Interviewer: The binder covers a strand, nearby loops and flanking helices on an AB hydrolase-1 domain-containing protein from Cyanophyceae.

The target sequence is: MNEVVVLKSQLTNHRVDLQDCTIFYQQSRLESSSIPILFLHGWGISTEPYTEVLKLLALYHTIIAPDLPSFGRSTYSELIPDYVSYSKFLLSFLEVLDLQQFHVVGHSFGGGIAITLSTFVR

The starting 75-residue minibinder is: MDEFERLIARFVSDTQNFTLVEEQENPDIRIDVYRDGDDLVAFVRNKKSPDFLTVVVFSSEKDLDALFAAYAELR

Predicted complex (target, then binder):
């Protein structure tokens, strides 16, 4: 019953320049009105370990999953490694992508960023 | 749990036997924490933007302490 949906979603790789950083992110697009998910990985890693989870989530939602500044395939940043600094960076990232409505899913350190970000979004 | 929350929970635990273990709330935000064995997930709703849902997936109870530290900073 759900096999047709699986054939329609793919994660693709993207880069964007922002605040003296180049941010790598994975993105999928789902042909539906579902609210996109911003996915935030944990400390010391990247979005790569989450690829299978992201592919499954992409069956139901458009996915945007950046490698955070200084991690993975994104460039180094002098951001202070705390929730507020990364959340403010992500506000700029969301603005560049023109993403105005979204859910956030964060793992571990990314979860702390997600909570902090939720207090900045209106 | 609503339908979106249940969808996310599917990727956190194979057993899908979550129980609500903690609730916290201030004027701006509501946090519900669910546990299934060693797996923890928190759903966070910003009361000013109710269409915006934040999900935190924990790897351990150490991460739960980090969640509450972040929550204290949001006051």

How do they fit together?

Designer: All structures and outcomes here are computed, not measured. The binder's fourth strand pairs with the target strand running from H103 to H107, and its two helices pack on either side. Each trial alters the best binder so far, the template.

Interviewer: In the binder's second helix, L67 rests on target I115. Is L67A positive, negative or null for affinity?

Designer: Null, by prediction, so the template stays. A67 only grazes target Y83 and G112. Binder S49, F52 and F58 gain contacts, which may offset the lost packing.

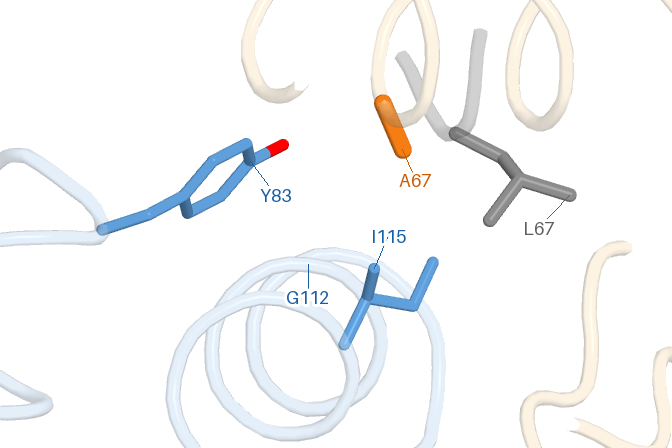
L67A is shown with target Y83, G112 and I115, with the old side chain gray, the new one orange and target residues blue. Dashes in these pictures mark polar contacts in a single prediction; only those that persist from model to model count as bonds in the text.

Interviewer: Binder loop residue F52 lies against target F102. Does F52M strengthen the hold?

Designer: Yes, predicted binding strengthens, and F52M enters the template. M52 touches target F102, V104, S118 and V121. A flexible chain may fit here more easily than a rigid ring.

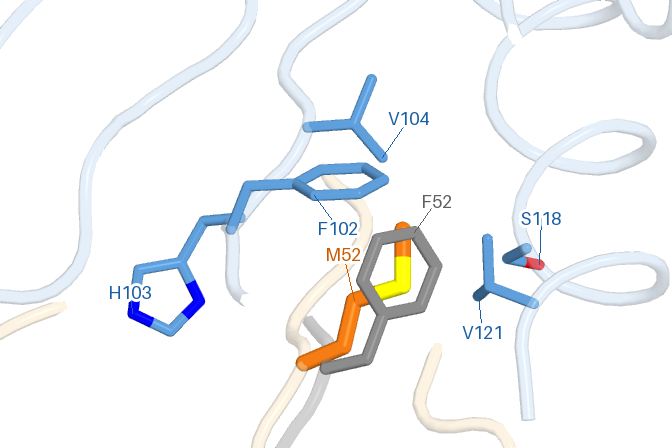
F52M is shown with target F102, V104, S118 and V121.

Interviewer: Binder L7, in the first helix, touches target Y60, and V44, in its third strand, touches target I115. How does L7F with V44A compare?

Designer: It is expected to bind much as the template does and is not kept. F7 adds target H61, while A44 nearly loses I115. The effects could cancel, or both could be small.

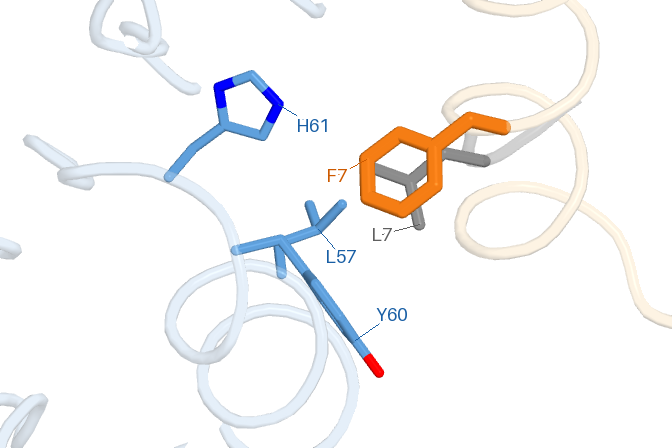
L7F is shown with target L57, Y60 and H61.

Interviewer: Does M52K, replacing the methionine against target F102, V104, S118 and V121, give better affinity?

Designer: No, predicted affinity is about equal, and M52 stays. K52 meets only target Q101 and F102, which suggests that methionine's wider reach is dispensable.

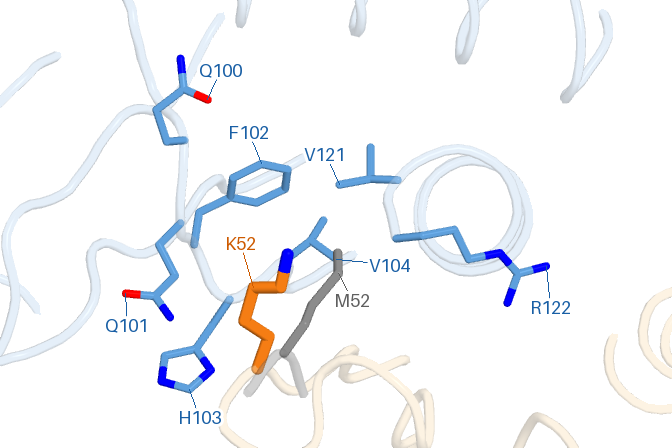
M52K is shown with target Q101, F102, V104 and V121.

Interviewer: The binder's first helix sets F11 against target V53, L56 and L57. How do you rate F11Y?

Designer: Most likely null for predicted affinity, so it is left out. Y11 touches target L56 and Y60, apparently trading one set of contacts for a comparable one.

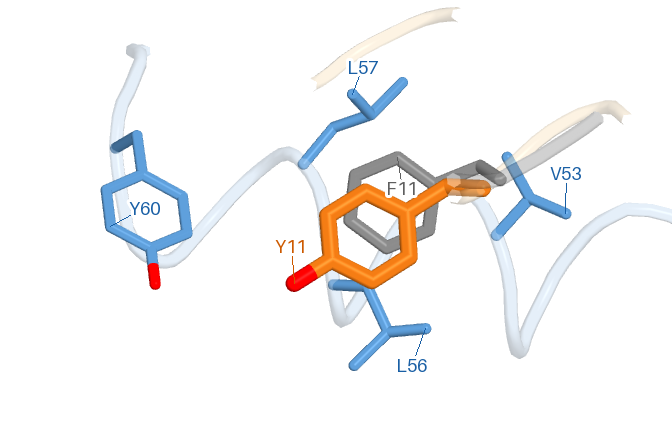
F11Y is shown with target V53, L56, L57 and Y60.

Interviewer: Take F4I, D51F, L53N and D63T. First-helix F4 touches target I37, H61 and H103, while fourth-strand L53 lies on target H103 and pairs with V104. Loop D51 and second-helix D63 hydrogen-bond to target Q101 and S108, respectively. Is the hold stronger?

Designer: No, predicted binding is far weaker, and the set is dropped. No reliable placement emerges, so the new contacts are unknown. Losing hydrophobic bulk and polar partners together may be responsible.

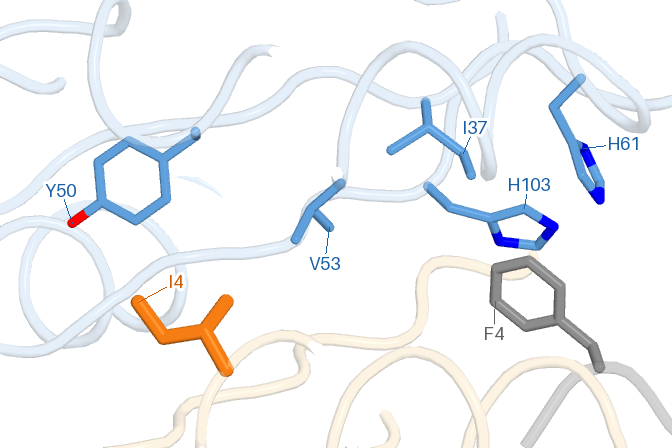
F4I is shown with the variant laid onto the earlier design's pose, near target I37, H61 and H103.

Interviewer: F4M and L53T replace the same two residues that meet target H103. How does that variant bind?

Designer: More weakly than the template in the prediction, so it is discarded. T53 preserves the strand contacts, but M4 leaves target I37, H61 and H103 for H107. Losing the ring's packing is a plausible cause, though neither substitution is isolated.

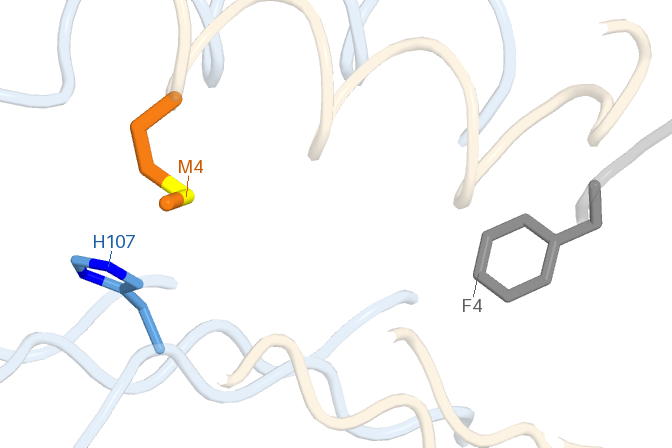
F4M is shown near target H107, with the old binder laid onto the new pose.

Interviewer: Back at the methionine spanning target F102, V104, S118 and V121, does M52I improve affinity?

Designer: No, computed affinity is about equal, and M52 remains. I52 contacts just target Q101. Since lysine and isoleucine both match methionine, the earlier gain may owe more to removing phenylalanine than to any new contact.

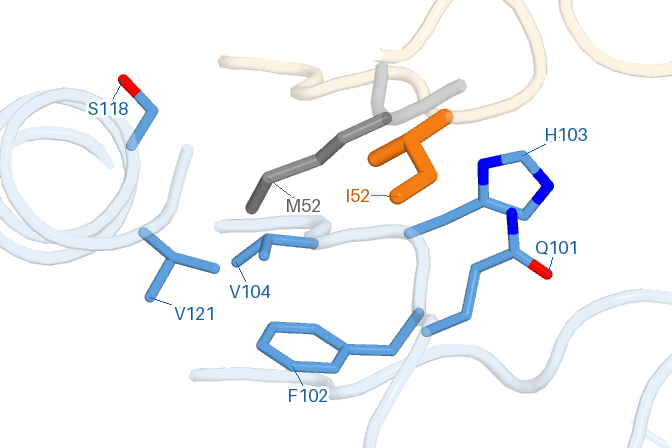
M52I is shown with target Q101, F102, V104, S118 and V121.

Interviewer: Rate I8F, V44L, M52I and F58I together. First-helix I8 grazes target I37, L57 and V105, and fourth-strand F58 grazes target H107. V44 meets target I115, and M52 the patch around target F102.

Designer: Negative for predicted affinity, so none is kept. F8 presses on target F39, V53, L57 and V105. L44 keeps target I115, I52 meets target I35, Q101 and F102, and I58 has no stable partner. The binder shifts and its F4 leaves its usual site, perhaps because the new ring crowds that area.

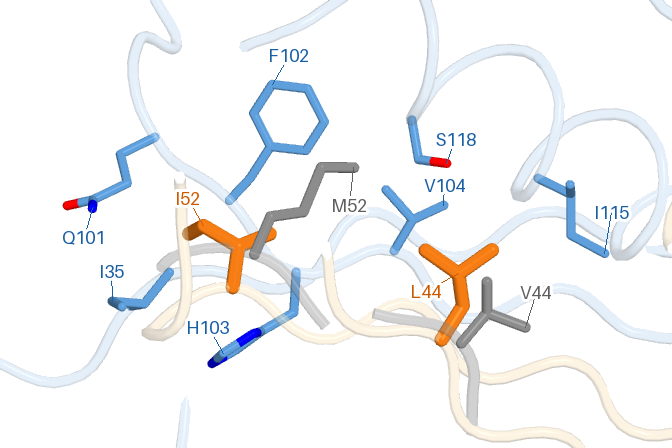
M52I and V44L are shown with target I35, Q101, F102 and I115.

Interviewer: Binder L7 leans on target Y60. Does L7I tighten the hold?

Designer: No, modelled binding stays roughly where it was, and so does the template. I7 still meets Y60, which seems to accept several hydrophobic shapes.

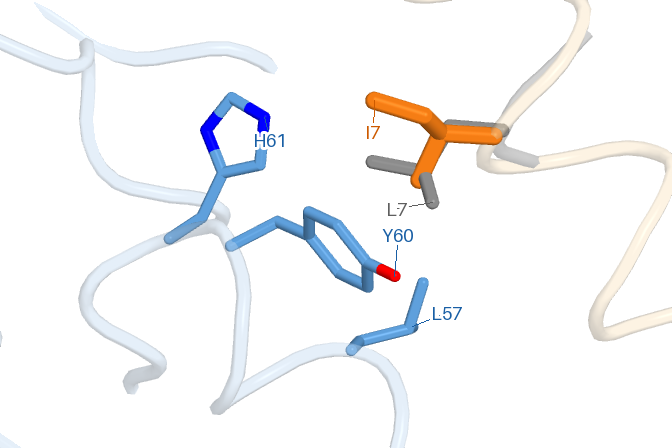
L7I is shown with target L57, Y60 and H61.

Interviewer: In the binder's fourth strand, V57 touches target H107 and makes backbone bonds with G106 and S108. How does V57L compare?

Designer: It is predicted to bind like the template and is not adopted. L57 keeps those contacts and adds target V105. The backbone pairing probably matters more than the extra carbon.

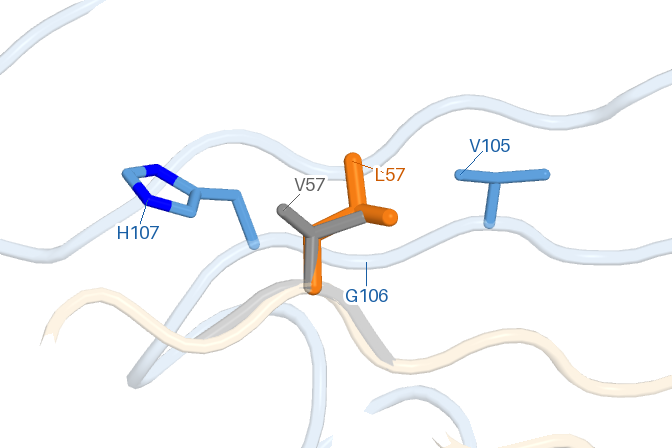
V57L is shown with target V105, G106 and H107.

Interviewer: Binder N46, in the third strand, hydrogen-bonds to the backbone of target S118, and V56, in the fourth, sits on target G111. Do N46T and V56Q improve affinity?

Designer: No, predicted affinity is far poorer, and both are dropped. T46 loses that bond and only brushes S118, while Q56 lies against target G111 and I115. The missing bond, a polar amide in a nonpolar spot, or both could be responsible.

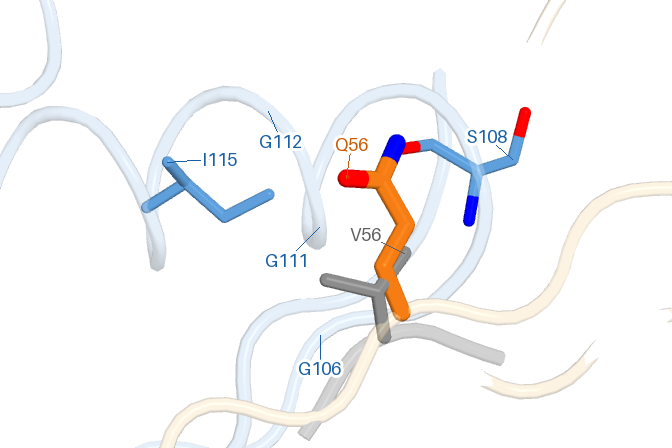
V56Q is shown with target G106, S108, G111, G112 and I115.

Interviewer: Binder V55, in the fourth strand, pairs with target V104 and G106 and touches V105. Binder loop residue S59 hydrogen-bonds to target H107. How do you rate V55T with S59D?

Designer: Positive for predicted affinity, and both join the template. T55 keeps valine's contacts, while D59 bonds to target H107 and S108. The carboxylate's added bond could explain the gain, but the substitutions are not separated.

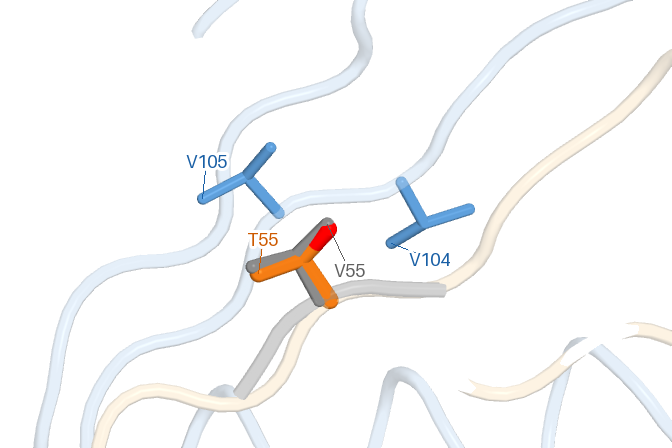
V55T is shown with target V104 and V105.

Interviewer: Consider F4Y, D63M, Y71M and L74T. F4 sits on target I37, H61 and H103. In the binder's second helix, D63 grazes target S108, L74 grazes target T119, and Y71 touches target I115 and T119 and bonds to S118. Does binding strengthen?

Designer: No, it is predicted to weaken greatly, and the template stands. Y4 and T74 have no lasting contact, M63 meets target S108, and M71 retains only target I115. Disturbing both aromatic sites may be the cost, though no single change can be blamed.

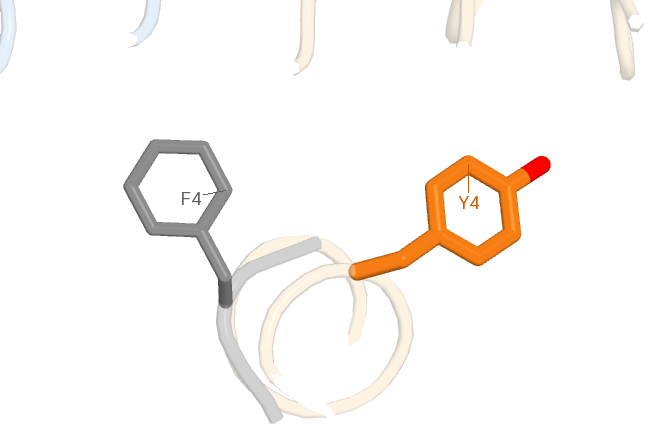
F4Y is shown with the old binder laid onto the new pose and no target residue close enough to draw.

Interviewer: How does L74S alone compare, given the leucine's faint contact with target T119?

Designer: Expected binding matches the template, which keeps L74. S74 settles against T119, so a large hydrophobic side chain seems unnecessary here.

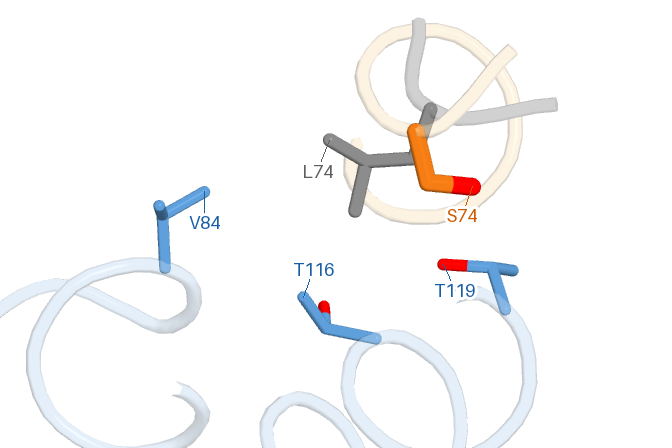
L74S is shown with target V84, T116 and T119.

Interviewer: Do E5K, T54I, V56A and L67A give better affinity? First-helix E5 has no stable partner, and fourth-strand T54 touches target A114 and S118. V56 meets target G111 and I115, and L67 also meets I115.

Designer: Yes, predicted affinity is better, and all are carried forward. I54 adds target V104, A56 keeps valine's partners, K5 stays unengaged, and A67 skims target Y83, G112 and I115. Binder R10 and N46 gain bonds to target Y60 and V121, respectively. L67A alone made little difference earlier, so a better nonpolar fit along the strand is plausible but unproven.

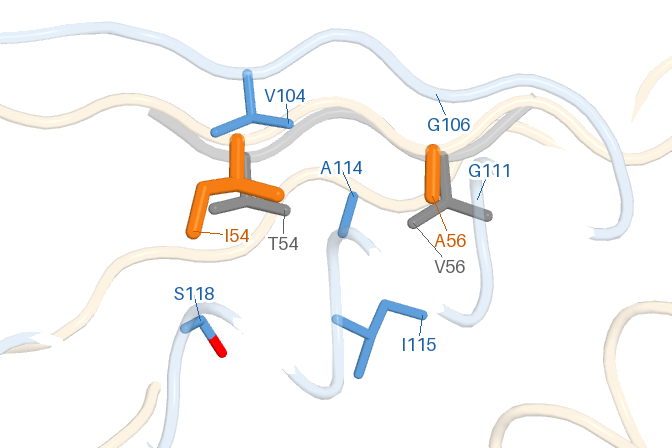
T54I and V56A are shown with target V104, G111, A114, I115 and S118.

Interviewer: Rate S49N, T55V, F58L and F68L. Loop S49 brushes target V121 and R122, and T55 pairs with target V104 and G106. F58 covers target S108, G111 and I115, and second-helix F68 also meets I115.

Designer: Negative for predicted affinity, so the template is unchanged. N49 and L68 keep the same partners, and V55 regains target V105, but L58 retains only target S108. Reduced cover of the target helix may contribute, as may binder N46 losing its bond to target V121.

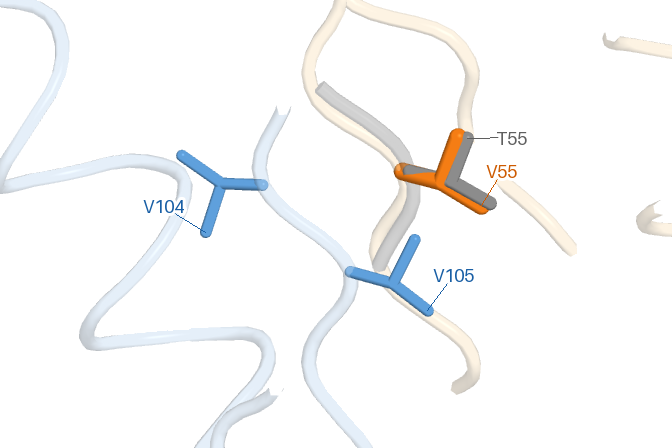
T55V is shown with target V104 and V105.

Interviewer: Which design is best overall?

Designer: The one carrying E5K, F52M, T54I, V55T, V56A, S59D and L67A. It is predicted to bind far better than the start, with a confidently modelled interface.

Its sequence is: MDEFKRLIARFVSDTQNFTLVEEQENPDIRIDVYRDGDDLVAFVRNKKSPDMLITAVFDSEKDLDAAFAAYAELR

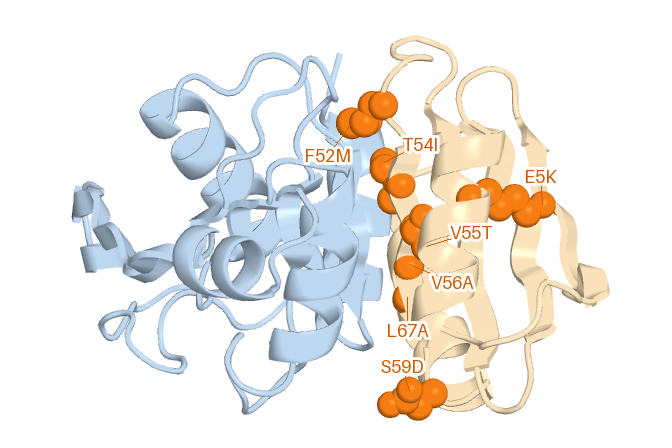
The whole final complex is shown with the target pale blue, the binder pale orange and side chains that differ from the start as orange spheres.

Interviewer: What does this target want from a binder?

Designer: The predictions favor backbone pairing from binder positions 53, 55 and 57 to target V104, G106 and S108. Beside it, they favor nonpolar cover of the target helix around I115, supplied by binder I54, a small A56 and aromatic F58, F68 and Y71. On the other side, binder F4 sits against target I37, H61 and H103. Hydrogen bonds run from binder N46 to the backbone of target S118 and V121, and from binder D59, favored together with T55, to target H107.

Binder positions 7, 11, 57 and 74 tolerate the changes tried, and 52 accepts methionine, lysine or isoleucine. The predictions argue against replacing binder F4 or N46, shrinking those aromatic rings, enlarging position 8 or putting a long polar side chain at 56, although each warning rests on combined substitutions.